# Fitting a small helical binder to a polyketide cyclase

Our target was a bacterial polyketide cyclase. The site lay where one of its helices, carrying both hydrophobic side chains and lysines, ran alongside neighboring loops.

The target sequence: MRDFGISVDIAATPQRVWEVLTDPERWPEWTPSVTSVELLDRPLTLGSRARIVQPGLSPATFRVTRFDAGKSFTWVTGIPGILVVHAHHSVEPAQNGARATLRLRFDGLLGGVMGKKLQELNNRYLAMEAAGLKRFAEEGPPGPGVSLEQWNEEARRALEASHGPQPADPESIE

We began with a helical minibinder of 70 residues: MKISSEELEDIIFEFAERMMNAESPEEVAEVLRAMLEVFDRFEFEDDEKVEFLKEALKELLEYLEERAEQ

Folding the sequences together gives this model.
């Protein structure tokens, strides 16, 4: 398994969802899958770098390799030839607001083994991110004293109850 | 005896994690050398996959070492 994805419908404007996605230093406010993000280059655009720390994963520096303002961006980390991880984020208009899609692709010599070994973690983190993005875009951050882990779990349960997120087609990641 | 396919995947995962934690091309090269030593030292059930990996890793190591000399 080299490709992973999730899509979620969000009752917010595509512009609002895009603004949340393109403010990555605030991602730790809505997903436990991200401990910290530091933008090394500002603003977030083609060529920008960000250092990302996630639980259970090595810290990584990502570089934006595609940026379509208002619609999508992709950033990439790894060692060319050996292991490359593409992370794609997109937003499109939908009938009741917006549809966001989050995708991961593991390329390179070791990509298949790494994707297989990280399959459960990848799917769990994507679920956290999709549900957290939805709740944050619709309602804003968790209130004072609220556990992020519990807040995100509530978001995931609510999403499942409402005929939830759908696996995304990994077709557009490069 | 022979290292199983599942054990091979665990070995590959551990080395990949070490390479992702490397802070320089020299550290990546050190991890590649260690990985090749493991592949040379032991026998594997999936010997075709291991031989393919060894050839590819040797080419990448050579590339990294040539750049370090410049």
């Amino acid at each position: 398994m080299r490709d992973f994805g999730i899509s979620v419908d969000i009752a917010a404007t595509p512009q609002r969802v895009w603004e949340v996605l393109t403010d990555p230093e605030r991602w730790p406010e809505w997903t436990p899958s991200v401990t910290s993000v530091e933008l090394l280059d500002r603003p977030l655009t083609l060529g920008s770098r960000a250092r990302i720390v996630q639980p259970g994963l090595s810290p990584a520096t990502f570089r934006v390799t595609r940026f379509d303002a208002g619609k999508s961006f992709t950033w990439v980390t790894g060692i060319p030839g050996i292991l490359v991880v593409h992370a794609h984020h997109s937003v499109e208009p939908a009938q009741n607001g917006a549809r966001a899609t989050l995708r991961l692709r593991f390329d390179g010599l070791l990509g298949g083994v790494m994707g297989k070994k990280l399959q459960e973690l990848n799917n769990r983190y994507l679920a956290m991110e999709a549900a957290g993005l939805k709740r944050f875009a619709e309602e804003g951050p968790p209130g004072p004293g609220v556990s992020l882990e519990q807040w995100n779990e509530e978001a995931r349960r609510a999403l499942e109850a409402s005929h939830g997120p759908q696996p995304a087609d990994p077709e557009s990641i490069e | 005896m022979k290292i199983s396919s599942e054990e091979l995947e665990d070995i590959i995962f551990e080395f990949a994690e070490r390479m992702m934690n490397a802070e320089s091309p020299e550290e990546v090269a050190e991890v590649l050398r260690a990985m090749l030593e493991v592949f040379d030292r032991f026998e594997f059930e999936d010997d075709e996959k291991v031989e393919f990996l060894k050839e590819a890793l040797k080419e990448l190591l050579e590339y990294l070492e040539e750049r370090a000399e410049q």

Every structure and binding outcome here came from computational prediction, and nothing was measured in an assay. Each candidate was made from the best design so far, which I'll call the working design, and was compared with it.

## The first helix and its neighbors

The first candidate replaced I with A at binder position 12. This appeared, in the prediction, to impair binding severely. I12, on the binder's first helix, had rested against L110 and V113 of the target helix, and with alanine there the binder had no reliable placement. Alanine keeps only a methyl group, so it probably fell short of those hydrophobic partners.

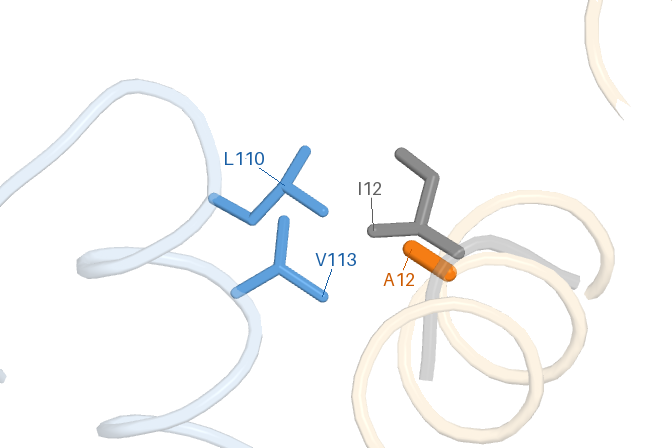
I to A at position 12 beside target L110 and V113, with the old side chain gray, the new one orange and target residues blue. Throughout, dashed lines are the polar contacts of just the one model drawn; only those that persist from model to model count as bonds in the text.

Next came E to L at position 9 with A to G at position 16. The bottom line was much poorer predicted binding. On the first helix, E9 had lain against target V113 and formed a salt bridge with target K116, while A16 had touched target M114. No convincing complex emerged afterward. Leucine cannot pair with a charge, and glycine tends to loosen a helix, so either could have been responsible.

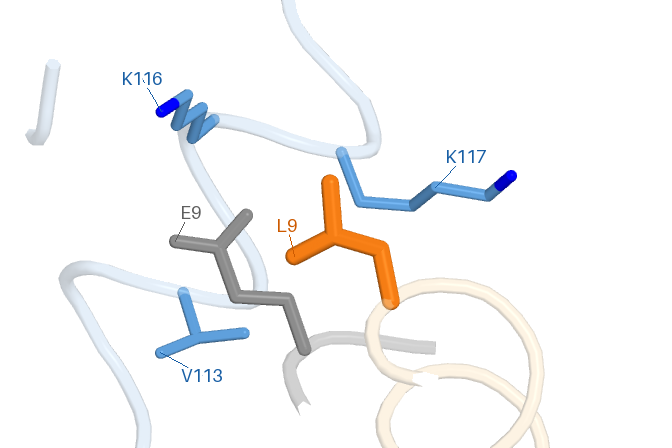
E to L at position 9, with target V113, K116 and K117.

Following F to E at position 13 and M to V at position 19, predicted affinity fell far below that of the working design. The ring of F13 had lain across target M114, K117 and L118, and M19, farther along the first helix, had reached target I82. The new binder's position was uncertain. Burying a carboxylate among hydrophobic groups was a plausible cost, but so was the shorter reach of valine.

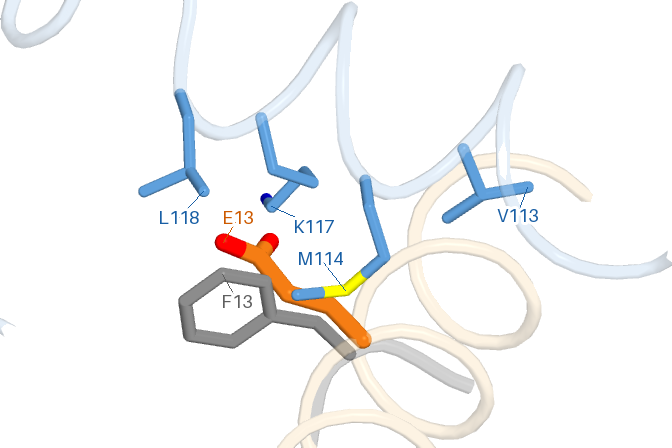
F to E at position 13, with target V113, M114, K117 and L118.

For F to D at position 13 with F to W at position 52, the computed effect on binding was strongly unfavorable. The ring at 13 was gone again, and F52, which had met target L109 from the binder's third helix, became bulkier. No dependable arrangement was found. I would suspect the lost ring, although position 13 was never changed alone.

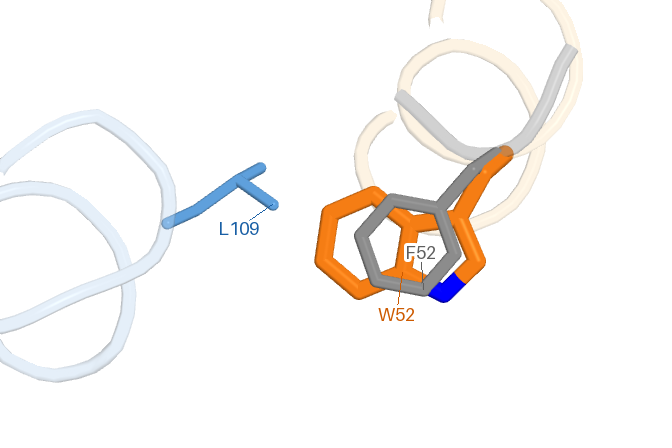
F to W at position 52, with target L109.

Suppose the binder took on E to D at position 9 and K to R at position 49. The predicted result was an improvement in binding. D9 kept the salt bridge to target K116 and the contact with V113, though it no longer nestled against the lysine as glutamate had. Position 49, on the third helix, only grazed target V113 before and after. Both charges were conserved, and the contacts did not explain the gain. Both replacements entered the working design.

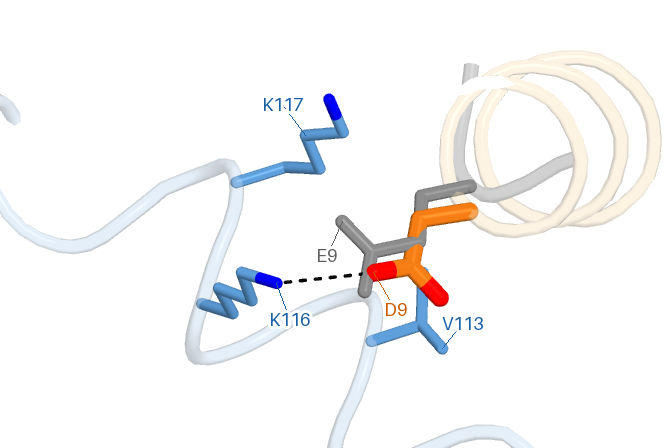
E to D at position 9, with target V113, K116 and K117.

## Between the target's helix and loop

Replacing A with W at position 16 appeared to weaken modelled binding drastically. Alanine had sat against target M114, and with tryptophan the binder could not be placed with confidence. The likely reading is that the first helix approached the target too closely here to admit a double ring.

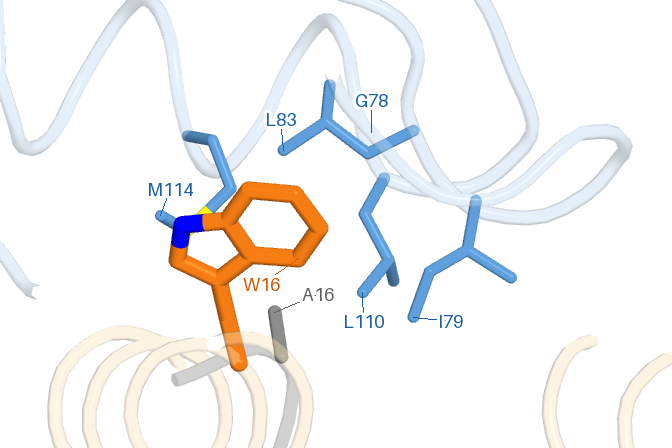
A to W at position 16, with target G78, I79, L83, L110 and M114.

On the second helix, L to S at position 32 came down to poorer predicted binding. Leucine had touched target I82, whereas the small, polar serine held no lasting contact. The effects spread: binder A16 gained a contact with target L110, but binder M19, M35 and L60 lost theirs with target I82, L110 and G81, respectively. That suggested the leucine also helped to position its neighbors.

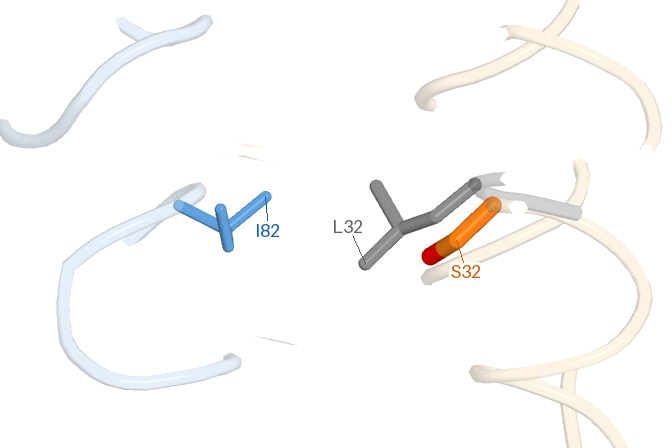
L to S at position 32, with target I82.

With L to V at position 32 and L to D at binder position 57, expected affinity dropped steeply. These leucines had met target I82 and L109, respectively, and no trustworthy complex remained without them. Valine is shorter and less suited to helices, while aspartate put a charge on the third helix's hydrophobic face. This candidate could not separate those costs.

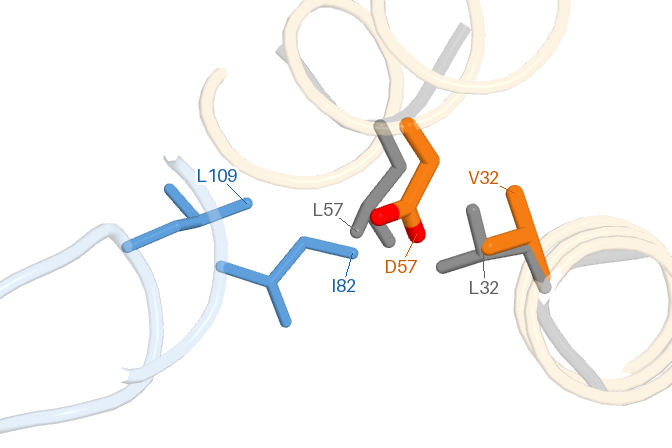
L to D at binder position 57 and L to V at position 32, with target I82 and L109.

For I to F at position 12, the predicted effect was heavily unfavorable. Isoleucine's fit against target L110 and V113 gave way to an unresolved binding arrangement. Recall that alanine had also fared badly here. With a smaller and a larger hydrophobic residue both losing, the position seemed to select for shape.

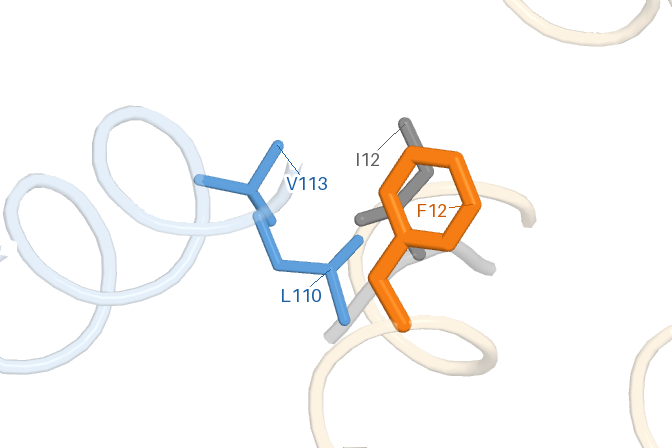
I to F at position 12, with target L110 and V113.

What if I to F at position 12 came with L to S at position 60? The result was a large loss of predicted binding. Besides altering the contact with target L110 and V113, this removed a third-helix leucine that had leaned on target G81 and I82, and the binder found no clear seat. Since F12 had done comparable harm alone, we learned little about the serine.

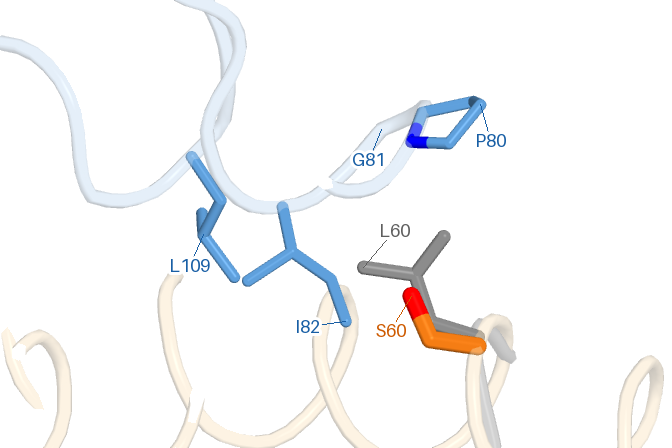
L to S at position 60, with target P80, G81, I82 and L109.

Changing M to K at position 19 appeared to damage computed binding badly. Methionine had lain against target I82, and the lysine version yielded no credible complex. Both side chains are long and flexible, but lysine ends in a charge, which was probably costly to draw out of water beside this hydrophobic loop.

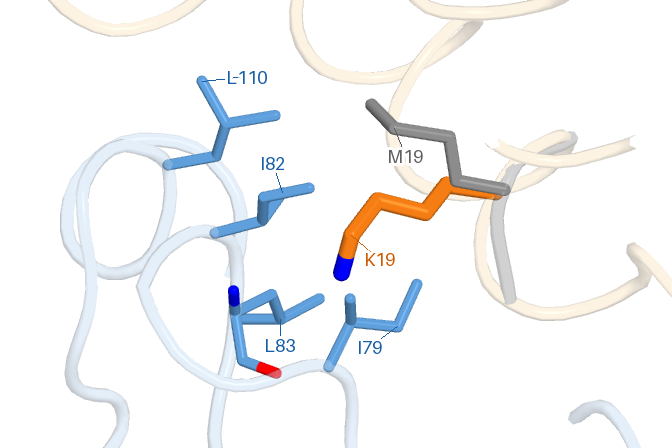
M to K at position 19, with target I79, I82, L83 and L110.

## Along the flanks of the target helix

The verdict on D to Q at position 10 was far poorer predicted binding. From the first helix, D10 had formed a salt bridge with target K117, and with glutamine the binder's placement became unreliable. Glutamine can make hydrogen bonds but is neutral, so the negative charge probably mattered.

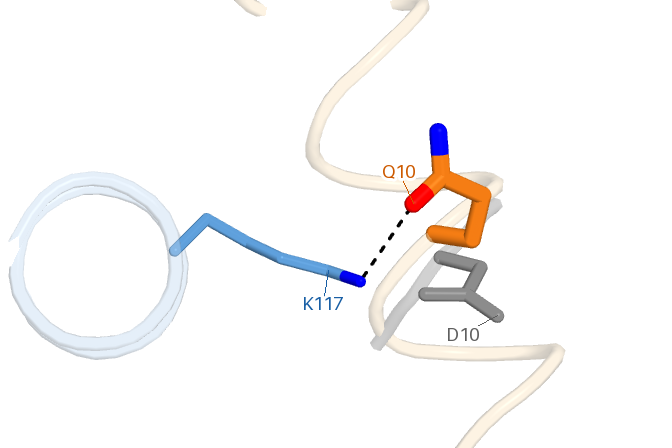
D to Q at position 10, with target K117.

After A to K at position 56, predicted affinity rose above that of the working design. This third-helix residue touched target L109 both before and after. Lysine's hydrocarbon stem can lie along a leucine while its charged tip stays in water, which may have distinguished this position from 19, though no new partner accounted for the gain. K56 was carried forward.

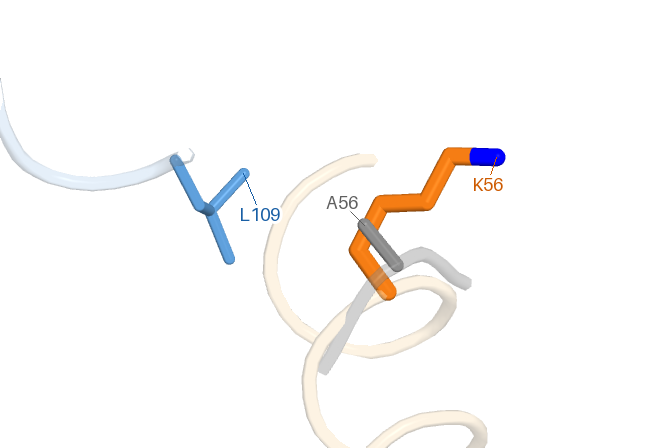
A to K at position 56, with target L109.

## Across the target's loops

For E to M at position 17 with F to Y at position 52, the modelled effect on binding was favorable. In the working design, E17 on the first helix had only brushed target S58 and M114, whereas methionine settled against target L57 and M114. Tyrosine likewise turned a glancing touch on target L109 into a firm contact. Binder N21 lost its hydrogen bond to target S58. The added hydrophobic contact plausibly outweighed that loss, though neither replacement could claim the credit alone. Both joined the working design.

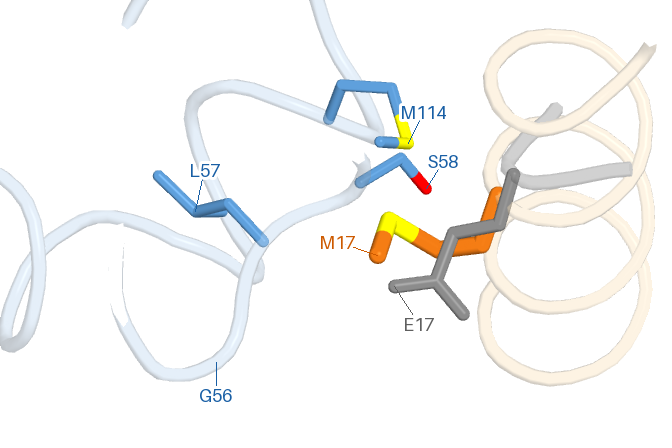
E to M at position 17, with target G56, L57, S58 and M114.

When the binder took on I to F at position 12 and M to F at position 17, the result was a major loss of predicted binding. I12 had met target L110 and V113, and M17 had spanned target L57 and M114. With both rings present, no well-defined complex appeared. F12 was already a liability in an earlier candidate, so whether position 17 could accept a ring stayed open.

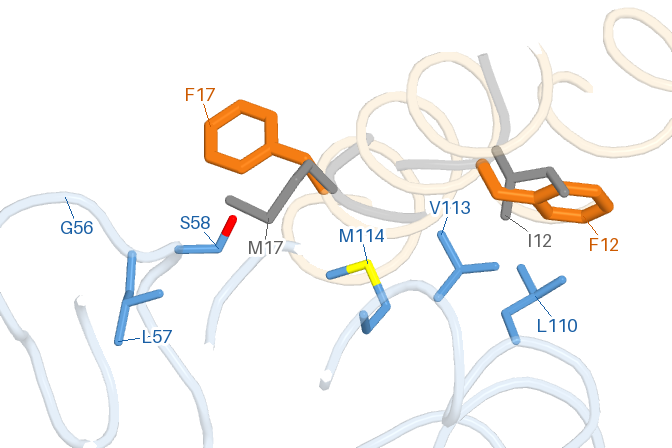
M to F at position 17 and I to F at position 12, with target L57, S58, L110, V113 and M114.

Together, N to Q at position 21 and V to W at position 28 appeared to impair binding in the prediction. N21 had only skimmed target S58 and P59, and the longer glutamine made a hydrogen bond to S58. On the second helix, tryptophan touched target I79 as valine had. These contacts did not explain the decline, though the bulky ring may have fitted awkwardly. Gaining a hydrogen bond did not guarantee a better candidate, and neither replacement was kept.

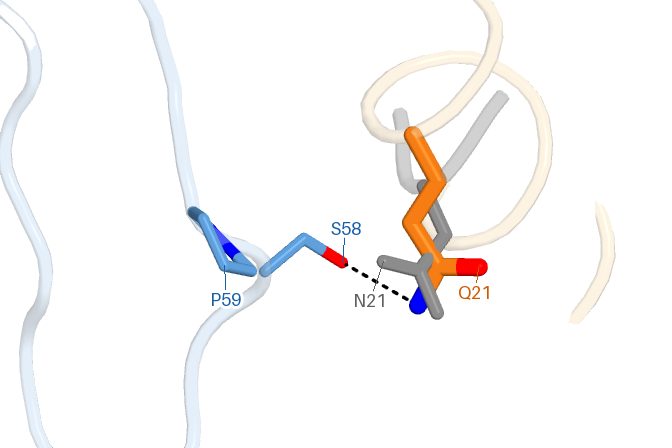
N to Q at position 21, with target S58 and P59.

The bottom line on L to F at position 60 was improved predicted binding. From the third helix, leucine had reached target I82, and phenylalanine reached both I79 and I82. The broader ring presumably covered more of this hydrophobic loop, and the replacement was kept.

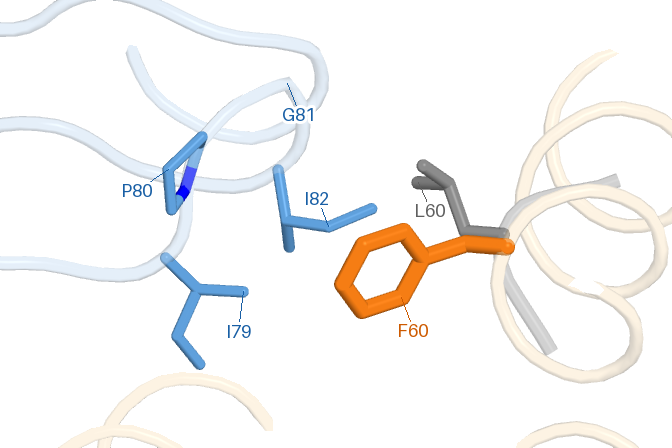
L to F at position 60, with target I79, P80, G81 and I82.

## The interface as a whole

That candidate was the best overall, with predicted binding far better than at the start and a confidently modelled interface. It carried E to D at position 9, E to M at 17, K to R at 49, F to Y at 52, A to K at 56 and L to F at 60.

The final sequence: MKISSEELDDIIFEFAMRMMNAESPEEVAEVLRAMLEVFDRFEFEDDERVEYLKEKLKEFLEYLEERAEQ

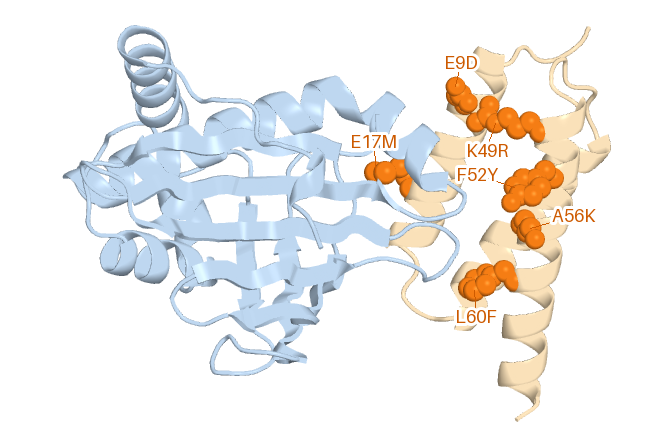
The whole final complex, with the target pale blue, the binder pale orange and side chains that differ from the start as orange spheres.

So what did this target want? Along the binder's first helix, the predictions favored closely fitted hydrophobic residues: isoleucine at 12 against target L110 and V113, a small alanine at 16 against target M114, and probably an aromatic ring at 13 over target M114, K117 and L118. Beside these, they favored aspartates at 9 and 10, facing target K116 and K117.

Toward the loops, they favored a nonpolar surface. Binder M19, V28 and F60 covered target I79 and I82, binder M20 met target G78 and L83, and binder M17 reached target L57, with binder L32 apparently in a supporting role. On the third helix, binder Y52, L53, K56 and L57 gathered around target L109, each offering a ring or a hydrocarbon stretch. The gains with D9 and R49, and with M17 and Y52, were seen only in pairs.

The predictions argued against shrinking or enlarging position 12, adding bulk at 16, neutralizing 10, putting a charge at 19, or making 32 small and polar. They welcomed larger side chains at 56 and 60, while at 12 and 16, against the target helix, they preferred the original fit.